Side-chain swaps in a minibinder against a Sphingomonas protein

The target is a putative restriction endonuclease domain-containing protein from an unclassified Sphingomonas.

Target sequence: MNRPATLPSPESFKARFTASEFLRMAEVGAFEGMTVELVGGELERLNPPQTAHAGRQAMVVGQLWAIFASSEVRVMGEVGLELADDMILSCDAALLNGPVAAGRLARPEELRLVVEIAETTRLRDLGMKRIAYAMAGVPVYWVVDGPMAVTHVHAEPMRGDYRRVVTIPFGEPVPVPGSERTIVIA

Starting binder sequence: MIVIKILILPEESLKEVIKEAKEEAEELGGKNVKILGVEVEDNAYLVVEFTYPDEKGRRKLMDKLREIVR

In silico complex, binder last:
């Protein structure tokens, strides 16, 4: 059997995945035993968090929960975020505007606050993630910077970044979106 | 004490962003602003240090911060 000649295709190229393809891979256990994010269509694996990260995460979630316990606002610890067709991230804490259906990732329009607890991931949290959250329109983004002992509060997403970044030392009150109350991070 | 970074949009000049920072300082009592410089990462930011001389100034700064994150 003869086939007409064709121009050679490249032998290979880097795969890029959509959010739906990523979620199907997750459903069938492809990432079992791993923490994986989808970043611009590429898979990125994360190291497990350590005790300083986990302890600070618990303190932040606990204080946020205490503020919103009798409210429609939902406080979450670690949760998956479907930010774009090529961007699925996991954050360390979040505030959602109201109740959400179980069994799916949070979407940008549901988010009031995203929190990243930065011990060893500072460059990602202050770089790619900052831009990804701003591009998705997440109204307020915190990077709790353990090494520098400050919280970077990003607000007013615009033009693919945040218009305002407020750096607040640990021990000082951090304003909480949607409340007159504050939390203190140490 | 509190550092605020303000994104400099492509259509804005440094002078325009500094004017905005000084107007915010006047709202807070007029003496509490030090321009530290410009940081450039993916985009350019004016870096401003805000301090507060007393408890009234501290409350005004917190009210401003609450507005920013509203």
């Amino acid at each position: 059997m003869n086939r007409p000649a064709t121009l050679p295709s490249p032998e290979s190229f880097k795969a890029r995945f959509t959010a739906s393809e990523f979620l199907r891979m997750a459903e069938v256990g492809a990432f079992e035993g791993m923490t994986v994010e989808l970043v611009g269509g590429e898979l990125e694996r994360l190291n497990p968090p350590q005790t300083a990260h986990a302890g600070r995460q618990a303190m932040v979630v606990g204080q946020l929960w205490a503020i919103f316990a009798s409210s429609e606002v939902r406080v979450m610890g670690e949760v998956g975020l479907e930010l774009a067709d090529d961007m699925i991230l996991s954050c360390d804490a979040a505030l959602l505007n109201g109740p959400v259906a179980a069994g799916r990732l949070a979407r940008p329009e549901e988010l009031r606050l995203v929190v990243e607890i930065a011990e060893t991931t500072r460059l990602r949290d202050l770089g790619m993630k900052r831009i990804a959250y701003a591009m998705a329109g997440v109204p307020v983004y915190w990077v709790v910077d353990g090494p520098m002992a400050v919280t970077h509060v990003h607000a007013e997403p615009m033009r693919g970044d945040y218009r305002r970044v407020v750096t607040i030392p640990f021990g000082e009150p951090v304003p909480v979106p949607g409340s007159e109350r504050t939390i203190v991070i140490a | 004490m509190i550092v605020i970074k303000i994104l400099i949009l492509p259509e804005e000049s440094l002078k325009e962003v500094i004017k905005e920072a000084k107007e915010e300082a006047e709202e807070l009592g007029g003496k509490n602003v030090k321009i530290l410089g410009v940081e450039v990462e993916d985009n350019a930011y004016l870096v401003v240090e805000f301090t507060y001389p007393d408890e009234k100034g501290r409350r005004k700064l917190m009210d401003k911060l609450r507005e920013i994150v509203r």

All structures and binding effects described here are computed, not measured.

How does the starting binder fare with glutamate 24 to aspartate, tyrosine 45 to arginine and valine 69 to alanine? Glu24 pairs with target Arg164, Tyr45 touches target Asp161, Tyr162 and Val165, and Val69 rests against target Val140 and Pro175. The mutant probably underperforms by a wide margin, so the start remains the running best. Asp24 keeps its salt bridge. Arg45 pairs with target Asp161 but leaves Val165 and nears the positive Arg130, while Ala69 touches only target Pro177. Repulsion and lost packing may both contribute.

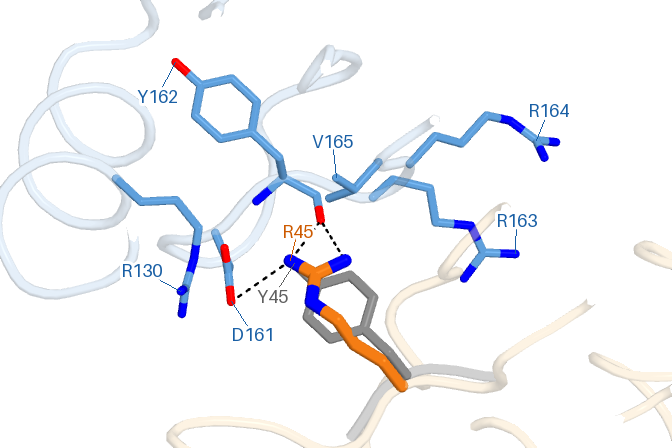
Tyrosine 45 to arginine, with the old side chain gray, the new one orange and target residues, including Arg130, Asp161 and Val165, blue. In every panel, a dashed line is a polar contact in that particular model; the text counts only contacts that most of the models share.

Would you expect glutamate 11 to valine, in a binder loop that pairs with target Arg159, to help engagement? No, it should hinder it. Val11 finds no lasting contact, and binder Asp42 loses its salt bridge to target Arg130. These charge pairs seem worth keeping.

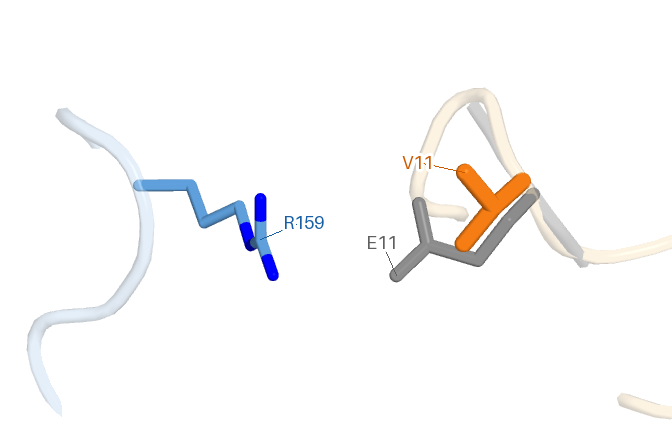
Glutamate 11 to valine, beside target Arg159.

Does combining valine 3 to lysine, leucine 7 to phenylalanine and valine 69 to isoleucine strengthen the binder's hold? Val3 shares a backbone hydrogen bond with target Thr167, Leu7 lies against target Tyr162 and Arg163, and Val69 meets target Val140 and Pro175. No, predicted binding gets much weaker. Those contacts survive, and Phe7 and Ile69 add more, but binder Ile2 leaves target Ile168 and binder Arg66 loses its salt bridge to target Glu180. Extra bulk may shift the fit, though no single swap can be blamed.

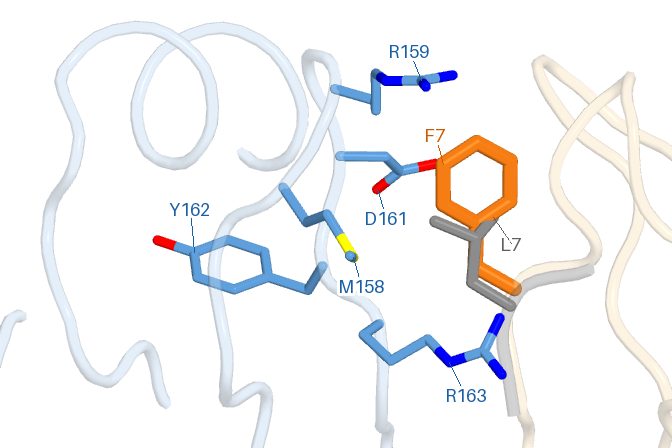
Leucine 7 to phenylalanine, beside target Asp161, Tyr162 and Arg163.

Before it goes on an order sheet, does leucine 28 to methionine, at a first-helix position without steady target contact, hurt binding? No, it is predicted to help, and this mutant becomes the running best. Met28 also stays off the target, but binder Tyr52 now meets target Glu172, and binder Met62 and Leu65 reach target Pro175. The benefit is presumably indirect, perhaps through how the binder's helices settle.

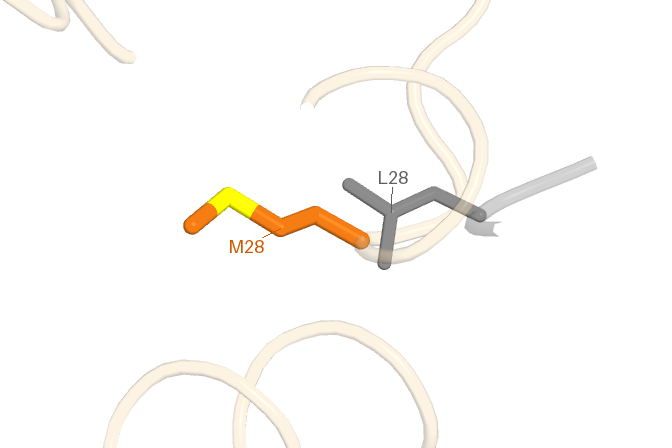
Leucine 28 to methionine, with the old binder overlaid on the new pose and no target residue near enough to draw.

Is the binder better with isoleucine 6 to leucine, where its first strand touches target Arg163? No, it is predicted to be on par with the running best, which stays. Leu6 leans on target Arg164 instead, and binder Glu20 pairs with that arginine too, apparently an even trade.

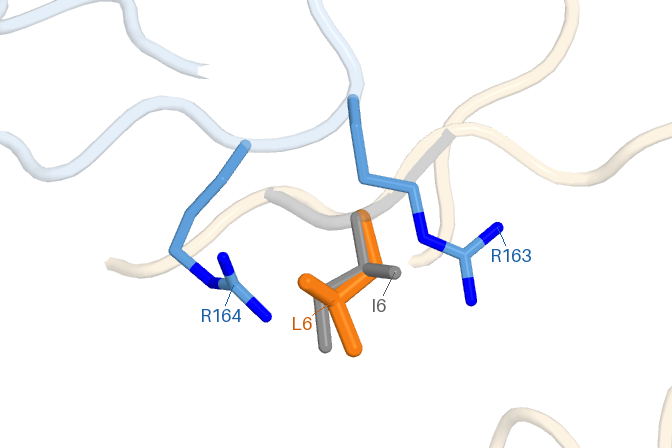
Isoleucine 6 to leucine, beside target Arg163 and Arg164.

How does leucine 7 to glutamate compare with the running best, whose Leu7 nestles against target Asp161, Tyr162 and Arg163? It probably does far worse. Glu7 retains only its contacts with target Arg163, and binder Ile6, Leu9 and Asp42 each lose an interaction. A carboxylate likely suits this spot poorly, since it replaces nonpolar packing and brings negative charge near an aspartate.

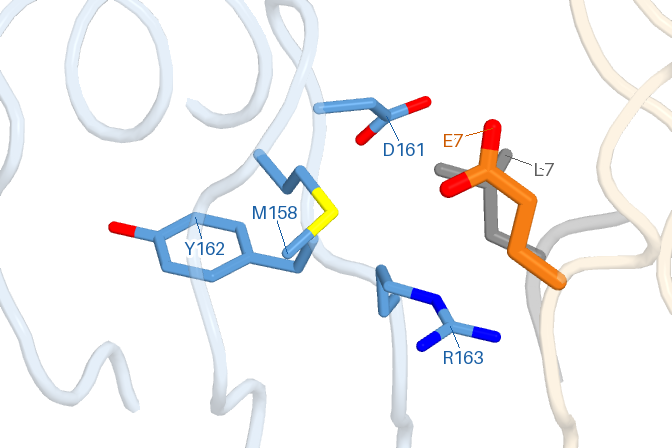
Leucine 7 to glutamate, beside target Asp161, Tyr162 and Arg163.

Should isoleucine 2 to glutamine help, given that binder Ile2 only grazes target Val166, Thr167 and Pro169? No, it should hinder engagement severely. Gln2 hydrogen bonds to the backbone of target Thr167, but binder Tyr52 loses its hold on target Glu172. The isoleucine may support the surrounding structure more than its faint contacts suggest.

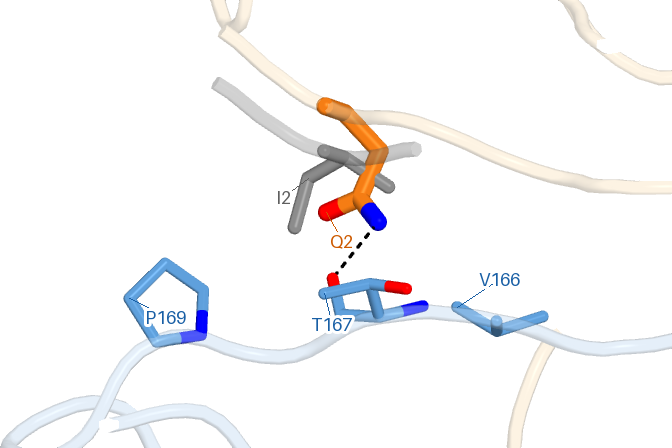
Isoleucine 2 to glutamine, beside target Val166, Thr167 and Pro169.

Do glutamate 11 to glycine, tyrosine 45 to methionine and tyrosine 52 to phenylalanine tighten the binder's grip? Glu11 pairs with target Arg159, Tyr45 hydrogen bonds to target Asp161 and Tyr162, and Tyr52 to target Glu172. No, modelled binding weakens. Gly11 loses contact, Met45 merely brushes target Tyr162 and Val165, and Phe52 touches target Glu172 without a hydrogen bond. The lost polar interactions are a plausible cause, though their shares cannot be separated.

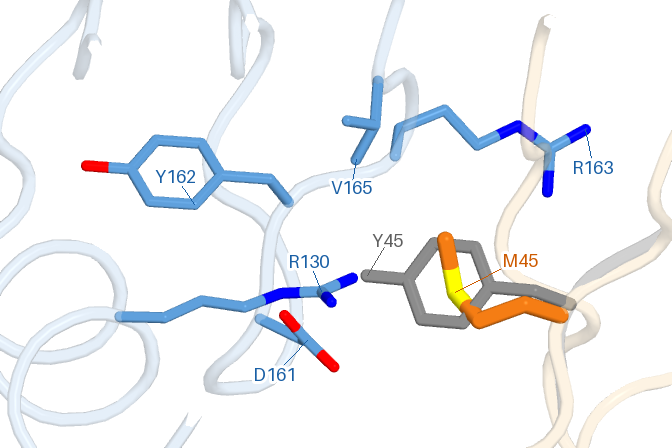
Tyrosine 45 to methionine, beside target Asp161, Tyr162 and Val165.

Is there any harm in ordering isoleucine 2 to valine, where the binder skims target Val166, Thr167 and Pro169? No, the prediction is essentially neutral, and the swap is not kept. Val2 still skims the first two, although binder Ile4 slips off target Val166. Unlike glutamine, valine preserves the branched, nonpolar character this position seems to need.

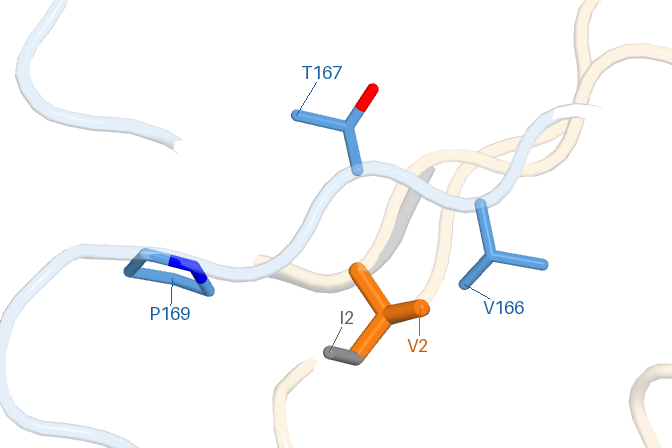
Isoleucine 2 to valine, beside target Val166, Thr167 and Pro169.

Does asparagine 43 to aspartate, at a loop residue hydrogen bonded to target Asp161, make a better binder? No, the two are computed to be level, and Asn43 stays. Asp43 touches target Asp161 with like charges close together and no hydrogen bond. The contacts do not explain why this is tolerated.

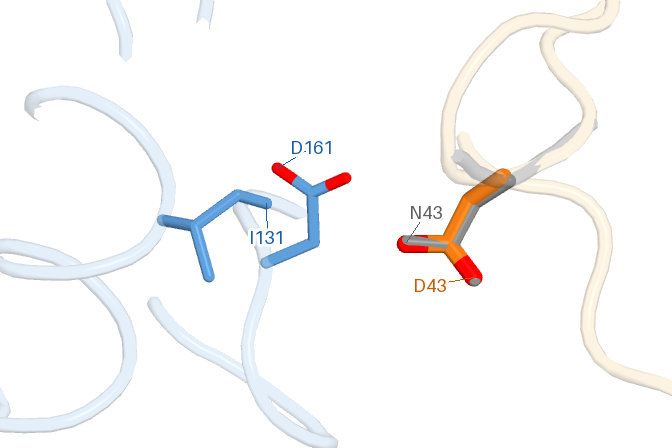
Asparagine 43 to aspartate, beside target Ile131 and Asp161.

How does arginine 66 to valine affect the binder, whose second helix uses Arg66 to hold both the side chain and backbone of target Glu180? It probably falls far below the running best. Val66 makes only glancing contact with target Pro175 and Ser179. A short, uncharged side chain cannot supply the salt bridge or hydrogen bond, which likely explains the drop.

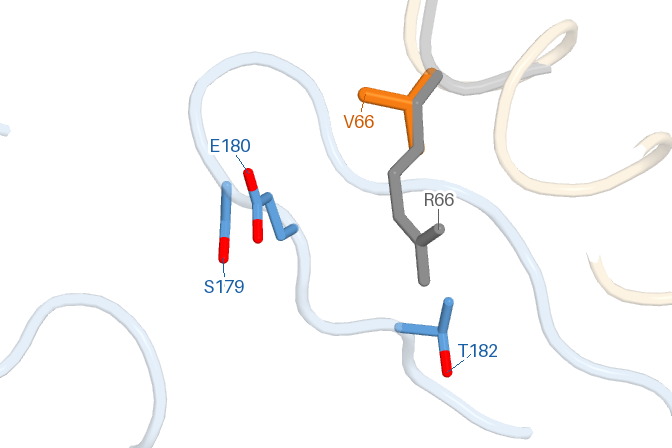
Arginine 66 to valine, beside target Ser179, Glu180 and Thr182.

Would you expect help from lysine 5 to tyrosine, where the binder's backbone bonds to that of target Val165? No, predicted engagement seems unaffected, so Lys5 remains. Tyr5 keeps the bond and adds packing against that valine, while binder Asp42 loses its salt bridge to target Arg130. The backbone may matter most here.

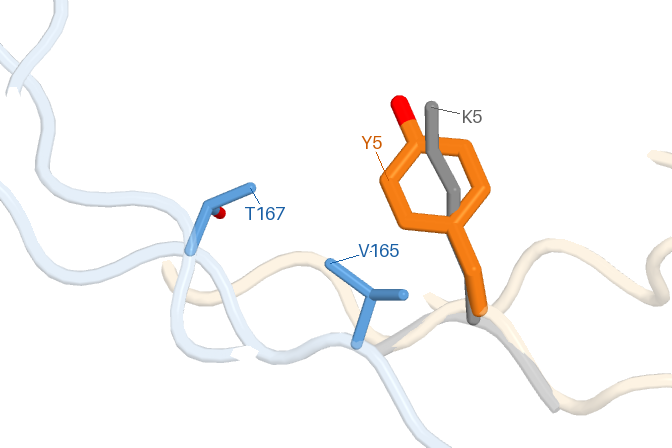
Lysine 5 to tyrosine, beside target Val165 and Thr167.

Do isoleucine 4 to tyrosine, isoleucine 6 to leucine and leucine 65 to valine strengthen the binder's hold? Ile4 touches target Val166, Ile6 target Arg163, and Leu65 target Val166 and Pro175. Yes, predicted binding strengthens, and this mutant becomes the running best. All those contacts persist, while Tyr4 hydrogen bonds to target Arg164 and both Tyr4 and Leu6 lie against it. Tyrosine's ring and hydroxyl offer a tempting explanation, since Leu6 alone was neutral, but the gain belongs to the three together.

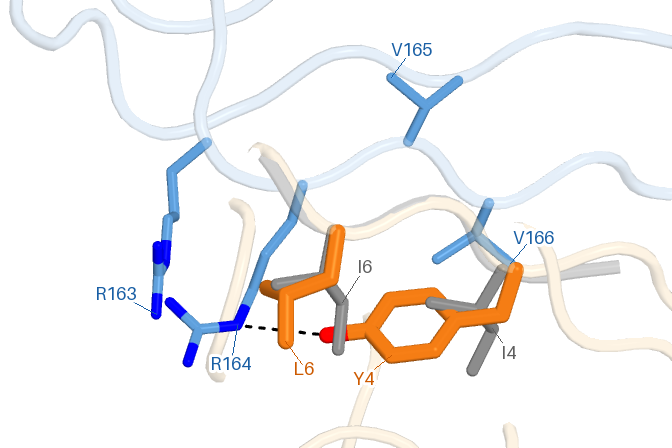
Isoleucine 4 to tyrosine and isoleucine 6 to leucine, along target Arg163 to Val166.

Before ordering glutamate 41 to asparagine, at a binder loop residue that hardly reaches target Arg130, should we expect binding to suffer? No, it is modelled as essentially neutral and is not carried forward. Asn41 hydrogen bonds to the backbone of target Leu126, and through its own backbone to target Arg130. Such bonds may do little more than replace bonds to water.

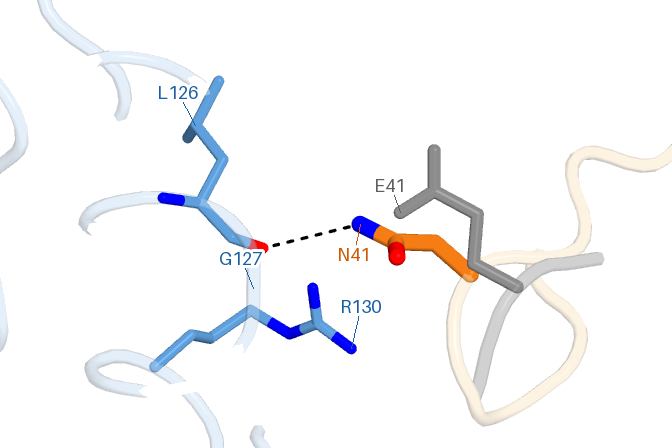
Glutamate 41 to asparagine, beside target Leu126, Gly127 and Arg130.

Is a binder with valine 3 to isoleucine, valine 40 to isoleucine and methionine 62 to valine better than the running best? Val3 bonds to the backbone of target Thr167, Val40 has no stable target contact, and Met62 covers target Pro173 and Pro175. No, they are predicted to be on par, and no swap is kept. Ile3 and Ile40 behave as before. Val62 retains only target Pro173, which binder Arg58 now also touches, perhaps compensating.

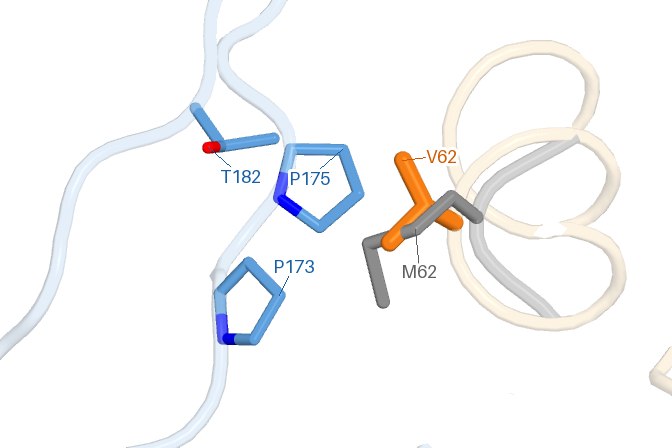
Methionine 62 to valine, beside target Pro173, Pro175 and Thr182.

How does leucine 7 to glutamate fare in the present running best, where Leu7 still touches target Asp161, Tyr162 and Arg163? It probably underperforms badly again. Glu7 holds only target Arg163, and binder Tyr45 loses its packing against target Asp161. The backbone pairing survives, which points to the side chain as the problem.

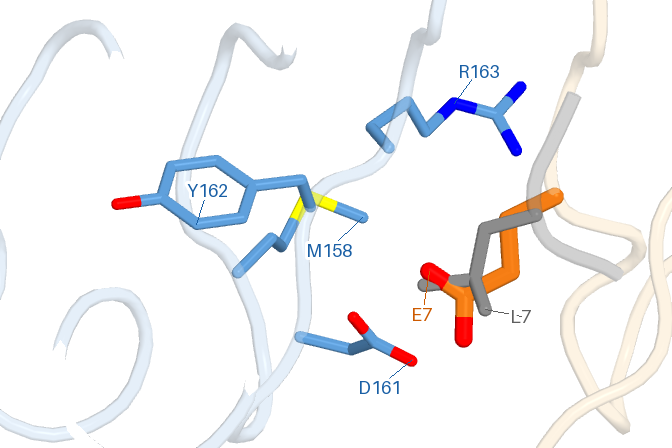
Leucine 7 to glutamate, near target Met158, Asp161, Tyr162 and Arg163.

Would methionine 62 to valine alone help, where the binder spans target Pro173 and Pro175? No, engagement should be about the same, and Met62 stays. Val62 touches target Pro173 and Thr182, and binder Arg58 again reaches that proline. A smaller nonpolar residue appears sufficient.

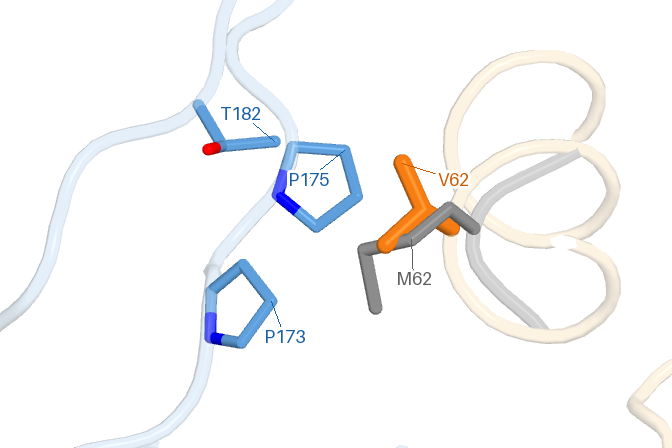
Methionine 62 to valine, near target Pro173, Pro175 and Thr182.

Does the binder hold more firmly with leucine 7 to glutamate, glutamate 41 to asparagine and valine 47 to serine? Leu7 sits against target Asp161, Tyr162 and Arg163, Glu41 grazes target Arg130, and Val47 has no lasting target contact. No, computed binding is far weaker. Glu7 again keeps only target Arg163, Asn41 and Ser47 make no steady contact, and binder Asp42 loses target Arg130 and Ile131. Glu7 could account for this, given its effect alone, though the other swaps may contribute.

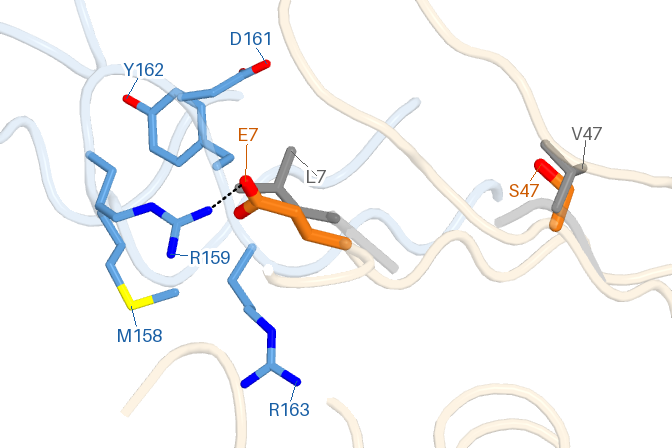
Leucine 7 to glutamate and valine 47 to serine, with target Asp161, Tyr162 and Arg163.

The best design overall carries isoleucine 4 to tyrosine, isoleucine 6 to leucine, leucine 28 to methionine and leucine 65 to valine. It is predicted to bind far better than the start, with a confidently modelled interface.

Final binder sequence: MIVYKLLILPEESLKEVIKEAKEEAEEMGGKNVKILGVEVEDNAYLVVEFTYPDEKGRRKLMDKVREIVR

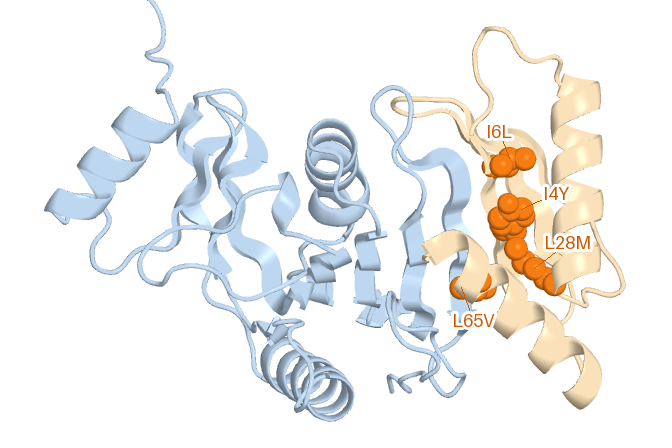
The final complex, with the target pale blue, the binder pale orange and side chains that differ from the start as orange spheres.

What does this target want from a binder? The predictions favor a strand whose residues 3, 5 and 7 pair with the backbone of target Thr167, Val165 and Arg163. They prefer leucine at binder position 7, isoleucine or valine at 2, and the combination of Tyr4, Leu6 and Val65, with Met28 away from the interface. Around that strand, they favor binder Arg66 against target Glu180 and binder Glu11 against target Arg159. Hydrogen-bonding tyrosines at binder positions 45 and 52 and valine at 69 also look useful, though that evidence comes from combined swaps, while position 62 accepts methionine or valine.

The predictions argue against glutamate at binder position 7, glutamine at 2, and valine in place of the charged residues at 11 and 66. An added contact is no guarantee of better predicted binding, especially when others are lost elsewhere.